Scientist: The target is sterol carrier protein 2 from the Culex pipiens complex: MSLKSDEVFAKIAKRLENIDPANRQVQQVYKFRITKDGKVVKNWVMDLKAVKLTESDGDAEATLIMDDEIMFAIGTGAMPAKEAMAQDKMEVEGQVELIFLLEPFIASLK

The starting nanobody, numbered sequentially along its chain, is: QVQLQESGGGLVQAGGSLRLSCAASGSPMDVFWKGWYRQAPGKQREFVAISLGFHYSKAGSVKGRFTISRDNAKNTVYLQMNSLEPEDTAVYYCNVGMIPPIYWGQGTQVTVSA

All structures and binding effects here come from computation, not measurement.

The first mutant combines Tyr56→Asp in CDR2 with Ile99→Val and Pro100→Phe in CDR3. On the target, Tyr56 touches Met85 and hydrogen-bonds to Val92's backbone, while Ile99 contacts Leu101 and Pro100 grazes it. What happens?

Colleague: Predicted binding is weaker, and no reliable pose emerges. Disturbing both loops' contacts at once may be responsible.

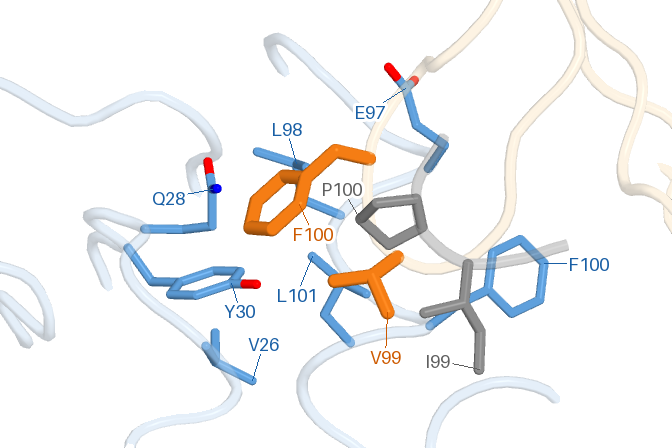
Ile99→Val and Pro100→Phe overlaid on the parent's pose near target Leu101, with old side chains gray, new ones orange and target residues blue. Throughout, dashed lines are the polar contacts of just the one model drawn; the discussion ignores those that don't recur across predictions.

Scientist: What about Phe54→Gln with Ile99→Met? Phe54, in CDR2, lies against the target's helical Lys82, Met85 and Ala86, and Ile99 against its Leu101.

Colleague: That underperforms in silico, with no dependable placement. Glutamine may cover that largely nonpolar patch poorly, though methionine could contribute too.

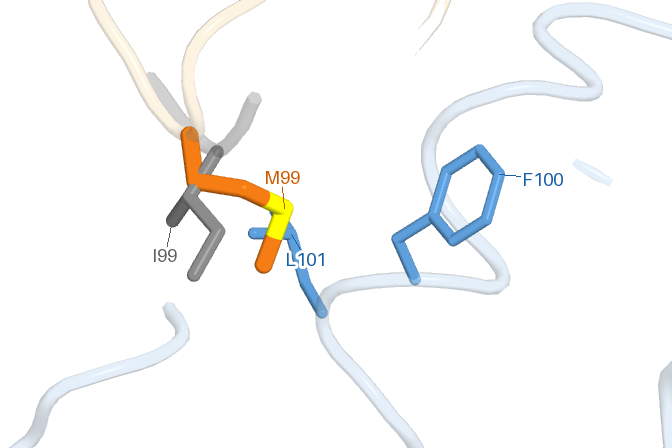
Ile99→Met overlaid on the parent's pose, beside target Phe100 and Leu101.

Scientist: And Phe54→Ser, at that same patch, with Asn95→Gln, where the CDR3 asparagine just brushes target Glu97?

Colleague: The modelled interface deteriorates and the pose is uncertain. Both mutants lacking Phe54 suffer, suggesting this parent relies on the ring, but neither isolates it.

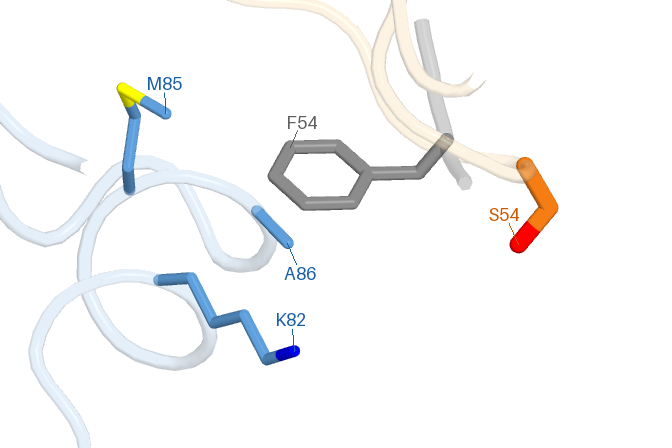
Phe54→Ser near target Lys82, Met85 and Ala86.

Scientist: Next come Val31→Ala in CDR1 and Ile102→Val in CDR3. Val31 has no stable contact, and Ile102 rests on target Glu97.

Colleague: Predicted binding is stronger, so this becomes the parent, the design that subsequent mutations build on. Neither new residue touches the target consistently, leaving the gain unexplained.

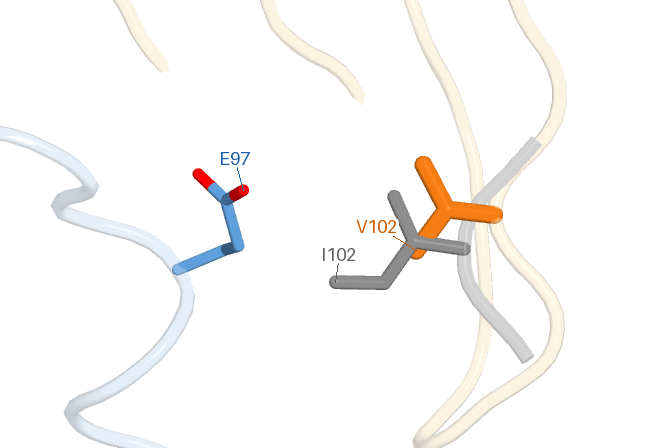
Ile102→Val beside target Glu97.

Scientist: Take Trp33→Ile, Ile50→Leu, Phe54→Lys and Tyr56→Pro together. On the target, CDR1's Trp33 touches Glu97 and Phe100, and CDR2's Ile50 touches Glu97. Phe54 covers the Lys82 patch, while Tyr56 meets Met85, Val96 and Val92's backbone.

Colleague: It underperforms badly in silico, with no trustworthy pose. Three aromatic contacts disappear together, and proline may also distort CDR2.

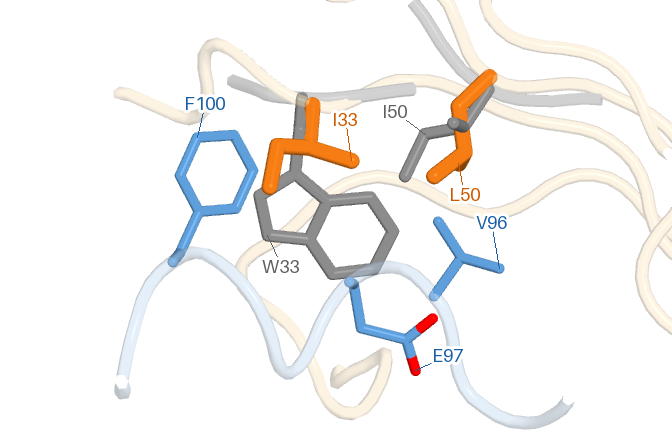
Trp33→Ile and Ile50→Leu overlaid on the parent's pose, near target Val96, Glu97 and Phe100.

Scientist: How about Leu52→Trp in CDR2 with Gly97→Met in CDR3? Leu52 sits against target Met85 and Phe100, and Gly97 makes no regular contact.

Colleague: Predicted binding is much weaker, and the complex cannot be placed reliably. This parent may not accommodate both larger side chains, but that says little about either alone.

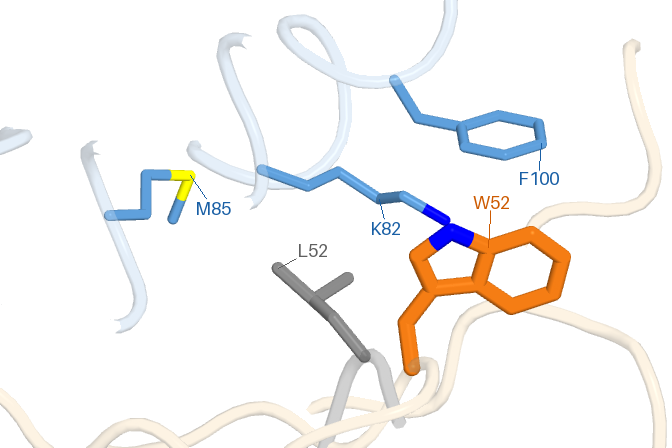
Leu52→Trp among target Lys82, Met85 and Phe100.

Scientist: Suppose Leu52→Trp, at that Met85 and Phe100 site, comes with Ser57→Lys instead. Ser57 is a CDR2 residue with no lasting contact.

Colleague: The modelled interface improves, and both mutations are kept. Trp52 spans target Lys82, Met85, Ala86 and Phe100, while the binder's Phe54 leaves that helix patch. Lys57 forms salt bridges with target Asp88 and Glu91, hydrogen-bonds to Met90's backbone, and lies along Met85, Glu91 and Val92. A long, positive side chain suits this acidic spot and may help seat the tryptophan, though the two arrive together.

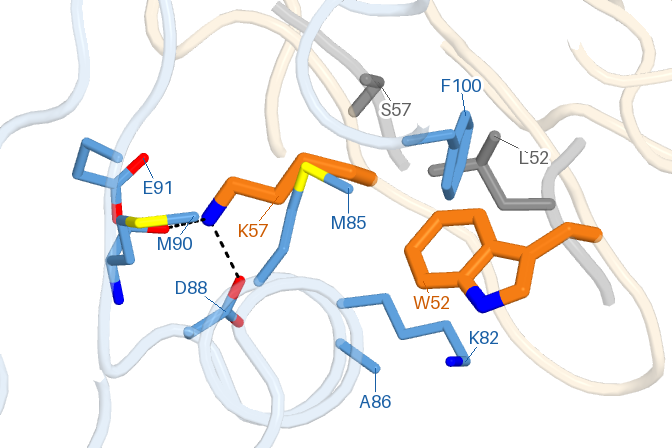
Leu52→Trp and Ser57→Lys with target Lys82, Met85, Asp88, Glu91 and Phe100.

Scientist: Now consider Lys57→Phe, Asn95→Leu, Ile99→Leu and Pro100→Ile. Lys57 holds those salt bridges, Asn95 skims target Glu97, and the other two contact target Leu101.

Colleague: The modelled interface deteriorates sharply, leaving no credible pose. Phenylalanine cannot pair with carboxylates, a plausible cause, although the CDR3 mutations may also matter.

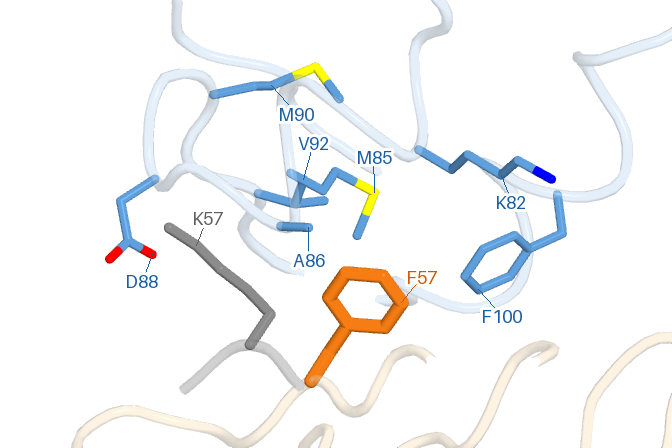
Lys57→Phe near target Met85, Asp88, Met90 and Val92.

Scientist: What of Trp33→Leu, Gly53→Asp, Gly97→Met and Pro101→Val? Trp33 leans on target Glu97 and Phe100, and the other three have no consistent contacts.

Colleague: This outperforms the parent in silico and replaces it. Leu33 retains target Phe100, Met97 reaches target Glu97 and Leu101, and the binder's Asn95 gains a hydrogen bond to Glu97. Asp53 and Val101 make no stable contact, and Trp52 loses target Met85. Methionine may add useful nonpolar coverage, but its presence in an earlier, much weaker prediction suggests that context matters.

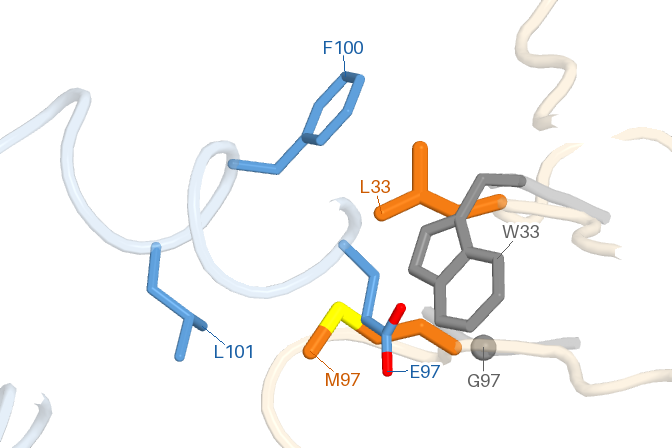
Trp33→Leu and Gly97→Met against target Glu97, Phe100 and Leu101.

Scientist: Then there are Trp52→Gln, Tyr56→Lys and Pro100→Ala. On the target, Trp52 covers Lys82, Ala86 and Phe100. Tyr56 now only grazes Met85 and Ala86, as Pro100 does Leu101.

Colleague: Predicted binding is far weaker, with no settled pose. I suspect the lost tryptophan, since it makes the most substantial contacts of the three.

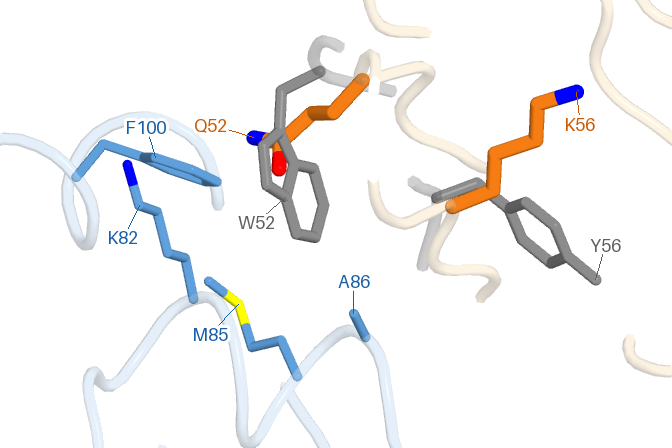
Trp52→Gln and Tyr56→Lys overlaid on the parent's pose, near target Lys82, Met85, Ala86 and Phe100.

Scientist: And Trp52→Phe at that site, with Pro100→Met and Val102→Arg? The latter two residues lightly touch target Leu101 and Glu97, respectively.

Colleague: In silico it underperforms by a wide margin and finds no reliable pose. A smaller ring may fill the site less well, though the CDR3 mutations cloud that reading.

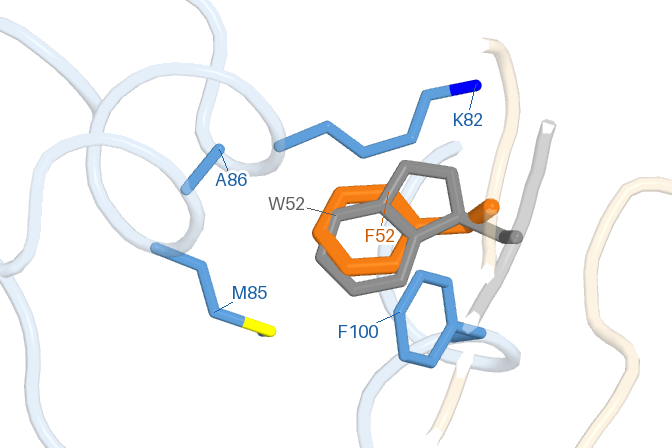
Trp52→Phe among target Lys82, Met85, Ala86 and Phe100.

Scientist: How does Ile50→Thr with Lys57→Tyr fare? Ile50 rests on target Val96 and Glu97, and Lys57 bridges to target Asp88 and Glu91.

Colleague: The modelled interface deteriorates greatly, and its geometry is uncertain. Again an aromatic replaces the positive charge, probably at a cost, while threonine offers target Val96 less nonpolar surface.

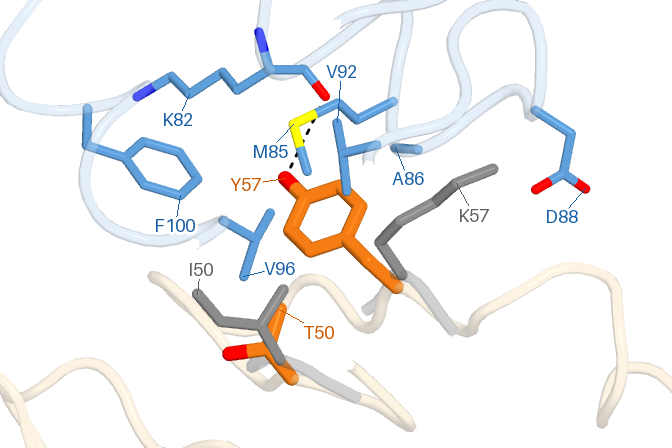
Lys57→Tyr and Ile50→Thr near target Asp88, Val92 and Val96.

Scientist: What if Leu33→Trp accompanies Tyr56→Trp? Leu33 contacts target Phe100, and Tyr56 is at the fringe of target Met85 and Ala86.

Colleague: Predicted binding is much weaker. Trp33 still touches target Phe100, Trp56 makes no persistent contact, and Trp52 regains target Met85. These contacts don't account for so large a drop.

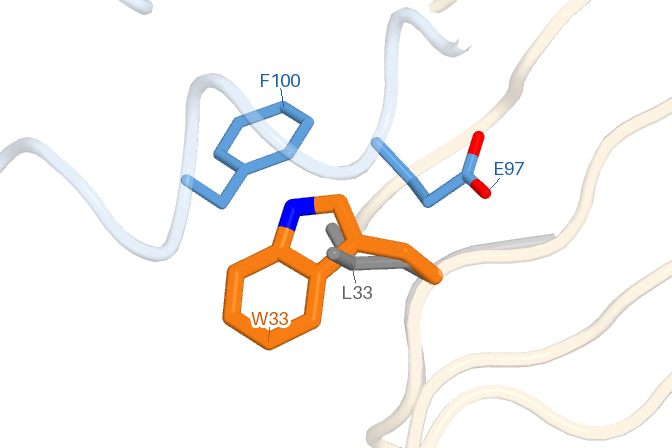
Leu33→Trp beside target Glu97 and Phe100.

Scientist: Consider Ile50→Arg, Ile99→Tyr and Pro100→Thr. Ile50 sits on target Val96 and Glu97, Ile99 meets target Leu101, and Pro100 brushes it.

Colleague: The mutant underperforms heavily in silico, without a convincing pose. Arginine could in principle pair with target Glu97, but its size and charge may fit poorly beside Val96. The other mutations could share the blame.

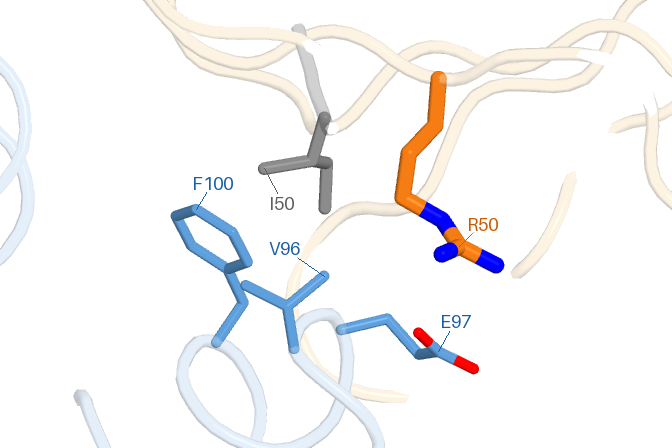
Ile50→Arg near target Val96, Glu97 and Phe100.

Scientist: What about Lys58→Ile in CDR2, with Met98→Ile and Pro100→Asp in CDR3? Lys58 skims target Glu91, Met98 has no regular contact, and Pro100 grazes target Leu101.

Colleague: The modelled interface improves, making this the parent. Neither isoleucine engages the target consistently, and Asp100 only grazes its Leu101. An effect on loop shape is possible, but the contacts offer no explanation.

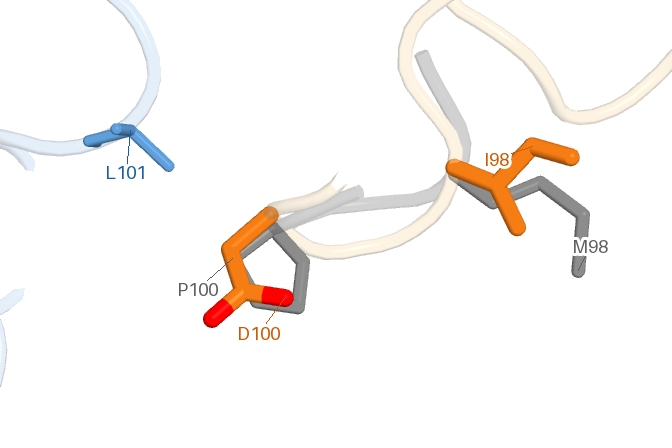
Pro100→Asp and Met98→Ile, shown with target Leu101.

Scientist: Take Ile50→Leu, Trp52→Phe and Val102→Tyr. On the target, Ile50 touches Val96 and Glu97, Trp52 covers Lys82, Ala86 and Phe100, and Val102 now rests against Glu97.

Colleague: Predicted binding is far weaker, and no pose is dependable. The two CDR2 mutations look conservative, yet they may spoil a close fit, and tyrosine adds bulk beside target Glu97.

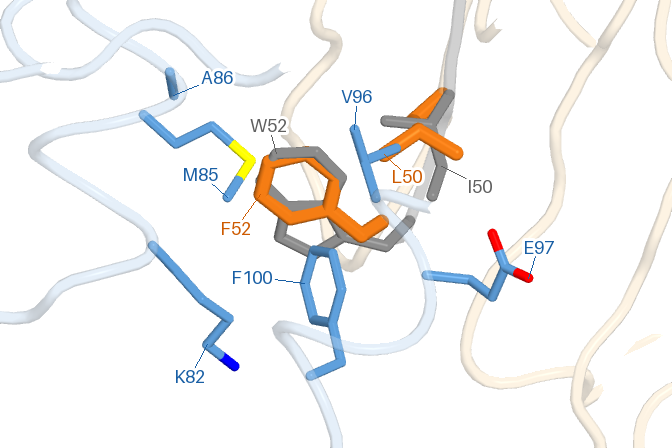
Trp52→Phe and Ile50→Leu near target Lys82, Ala86, Val96 and Phe100.

Scientist: And Lys34→Thr with Tyr56→Ser? Lys34, in CDR1, has no stable contact, while Tyr56 only just reaches target Ala86.

Colleague: Predicted binding is essentially unchanged, so the parent stays. Thr34 makes no regular contact either, and Ser56 still brushes target Ala86. The ring at 56 seems dispensable in this parent, where it has little left to touch.

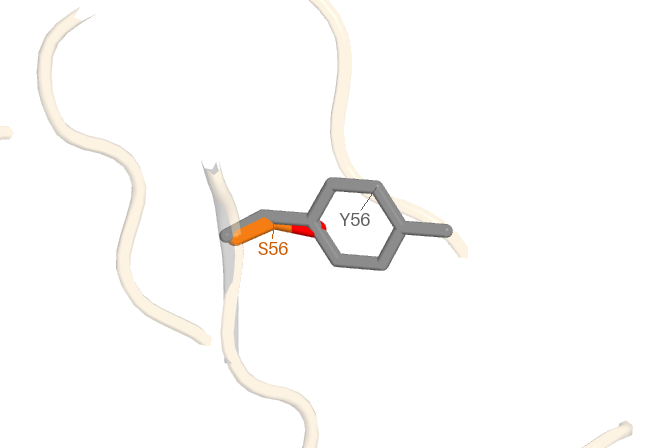
Tyr56→Ser, with no target residue close enough to be drawn.

Scientist: What happens with Trp52→Phe and His55→Phe? Trp52 covers target Lys82, Ala86 and Phe100, and His55, also in CDR2, contacts that Ala86.

Colleague: It underperforms in silico. Phe52 touches target Lys82, Met85 and Phe100 but loses Ala86, which Phe55 contacts. The binder's Asp53 gains a salt bridge to target Lys82, and Lys57 a hydrogen bond to target Met85's backbone, yet these don't compensate. Every mutant replacing Trp52 fares worse, suggesting its larger ring matters, though it never changes alone.

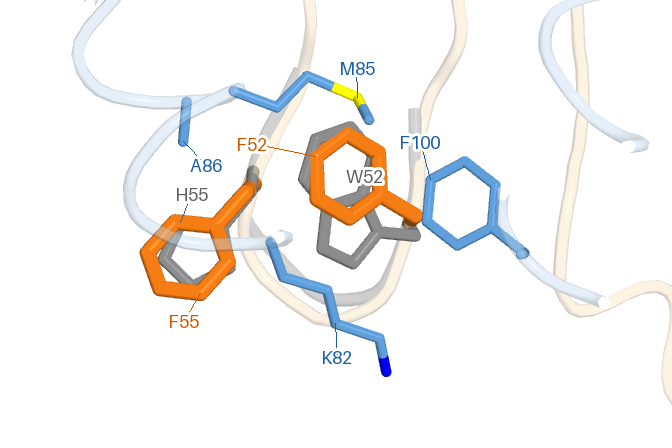
Trp52→Phe and His55→Phe beside target Lys82, Met85, Ala86 and Phe100.

Scientist: Which design comes out best overall?

Colleague: The current parent, with Val31→Ala, Trp33→Leu, Leu52→Trp, Gly53→Asp, Ser57→Lys, Lys58→Ile, Gly97→Met, Met98→Ile, Pro100→Asp, Pro101→Val and Ile102→Val. Its predicted binding is far stronger than the starting nanobody's, and its interface is modelled with confidence.

Its sequence is: QVQLQESGGGLVQAGGSLRLSCAASGSPMDAFLKGWYRQAPGKQREFVAISWDFHYKIAGSVKGRFTISRDNAKNTVYLQMNSLEPEDTAVYYCNVMIIDVVYWGQGTQVTVSA

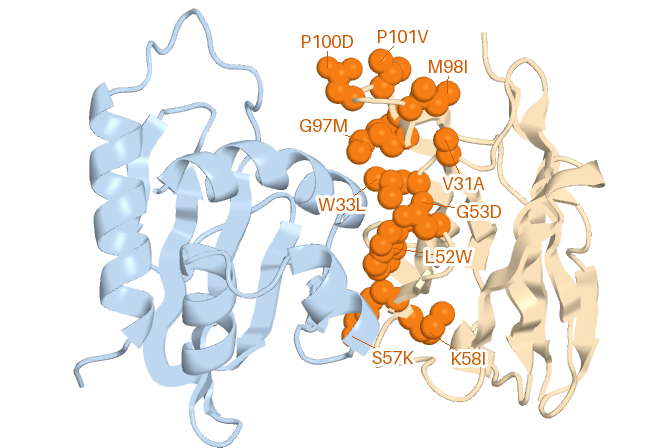
The whole final complex, with the target pale blue, the binder pale orange and side chains that differ from the start as orange spheres.

Scientist: So what does this target want from a binder?

Colleague: The predictions favor a large aromatic, Trp52, across the target's helical Lys82, Ala86 and Phe100, with His55 alongside. They also favor positive charge facing its Asp88 and Glu91, supplied by Lys57 and framework Lys63.

Around target Val96, Glu97, Phe100 and Leu101, they favor nonpolar side chains: the binder's Leu33, Ile50, Met97, Val102 and framework Phe47. Target Glu97 also takes hydrogen bonds from the binder's Asn95 and framework Tyr37, which bonds to target Val96's backbone as well.

The predictions argue against shrinking Trp52, putting aromatics at 57, replacing Ile50, enlarging Val102, or placing tryptophan at both 33 and 56. Since every mutant combines mutations, each preference is an inference, and any of them may depend on the surrounding sequence.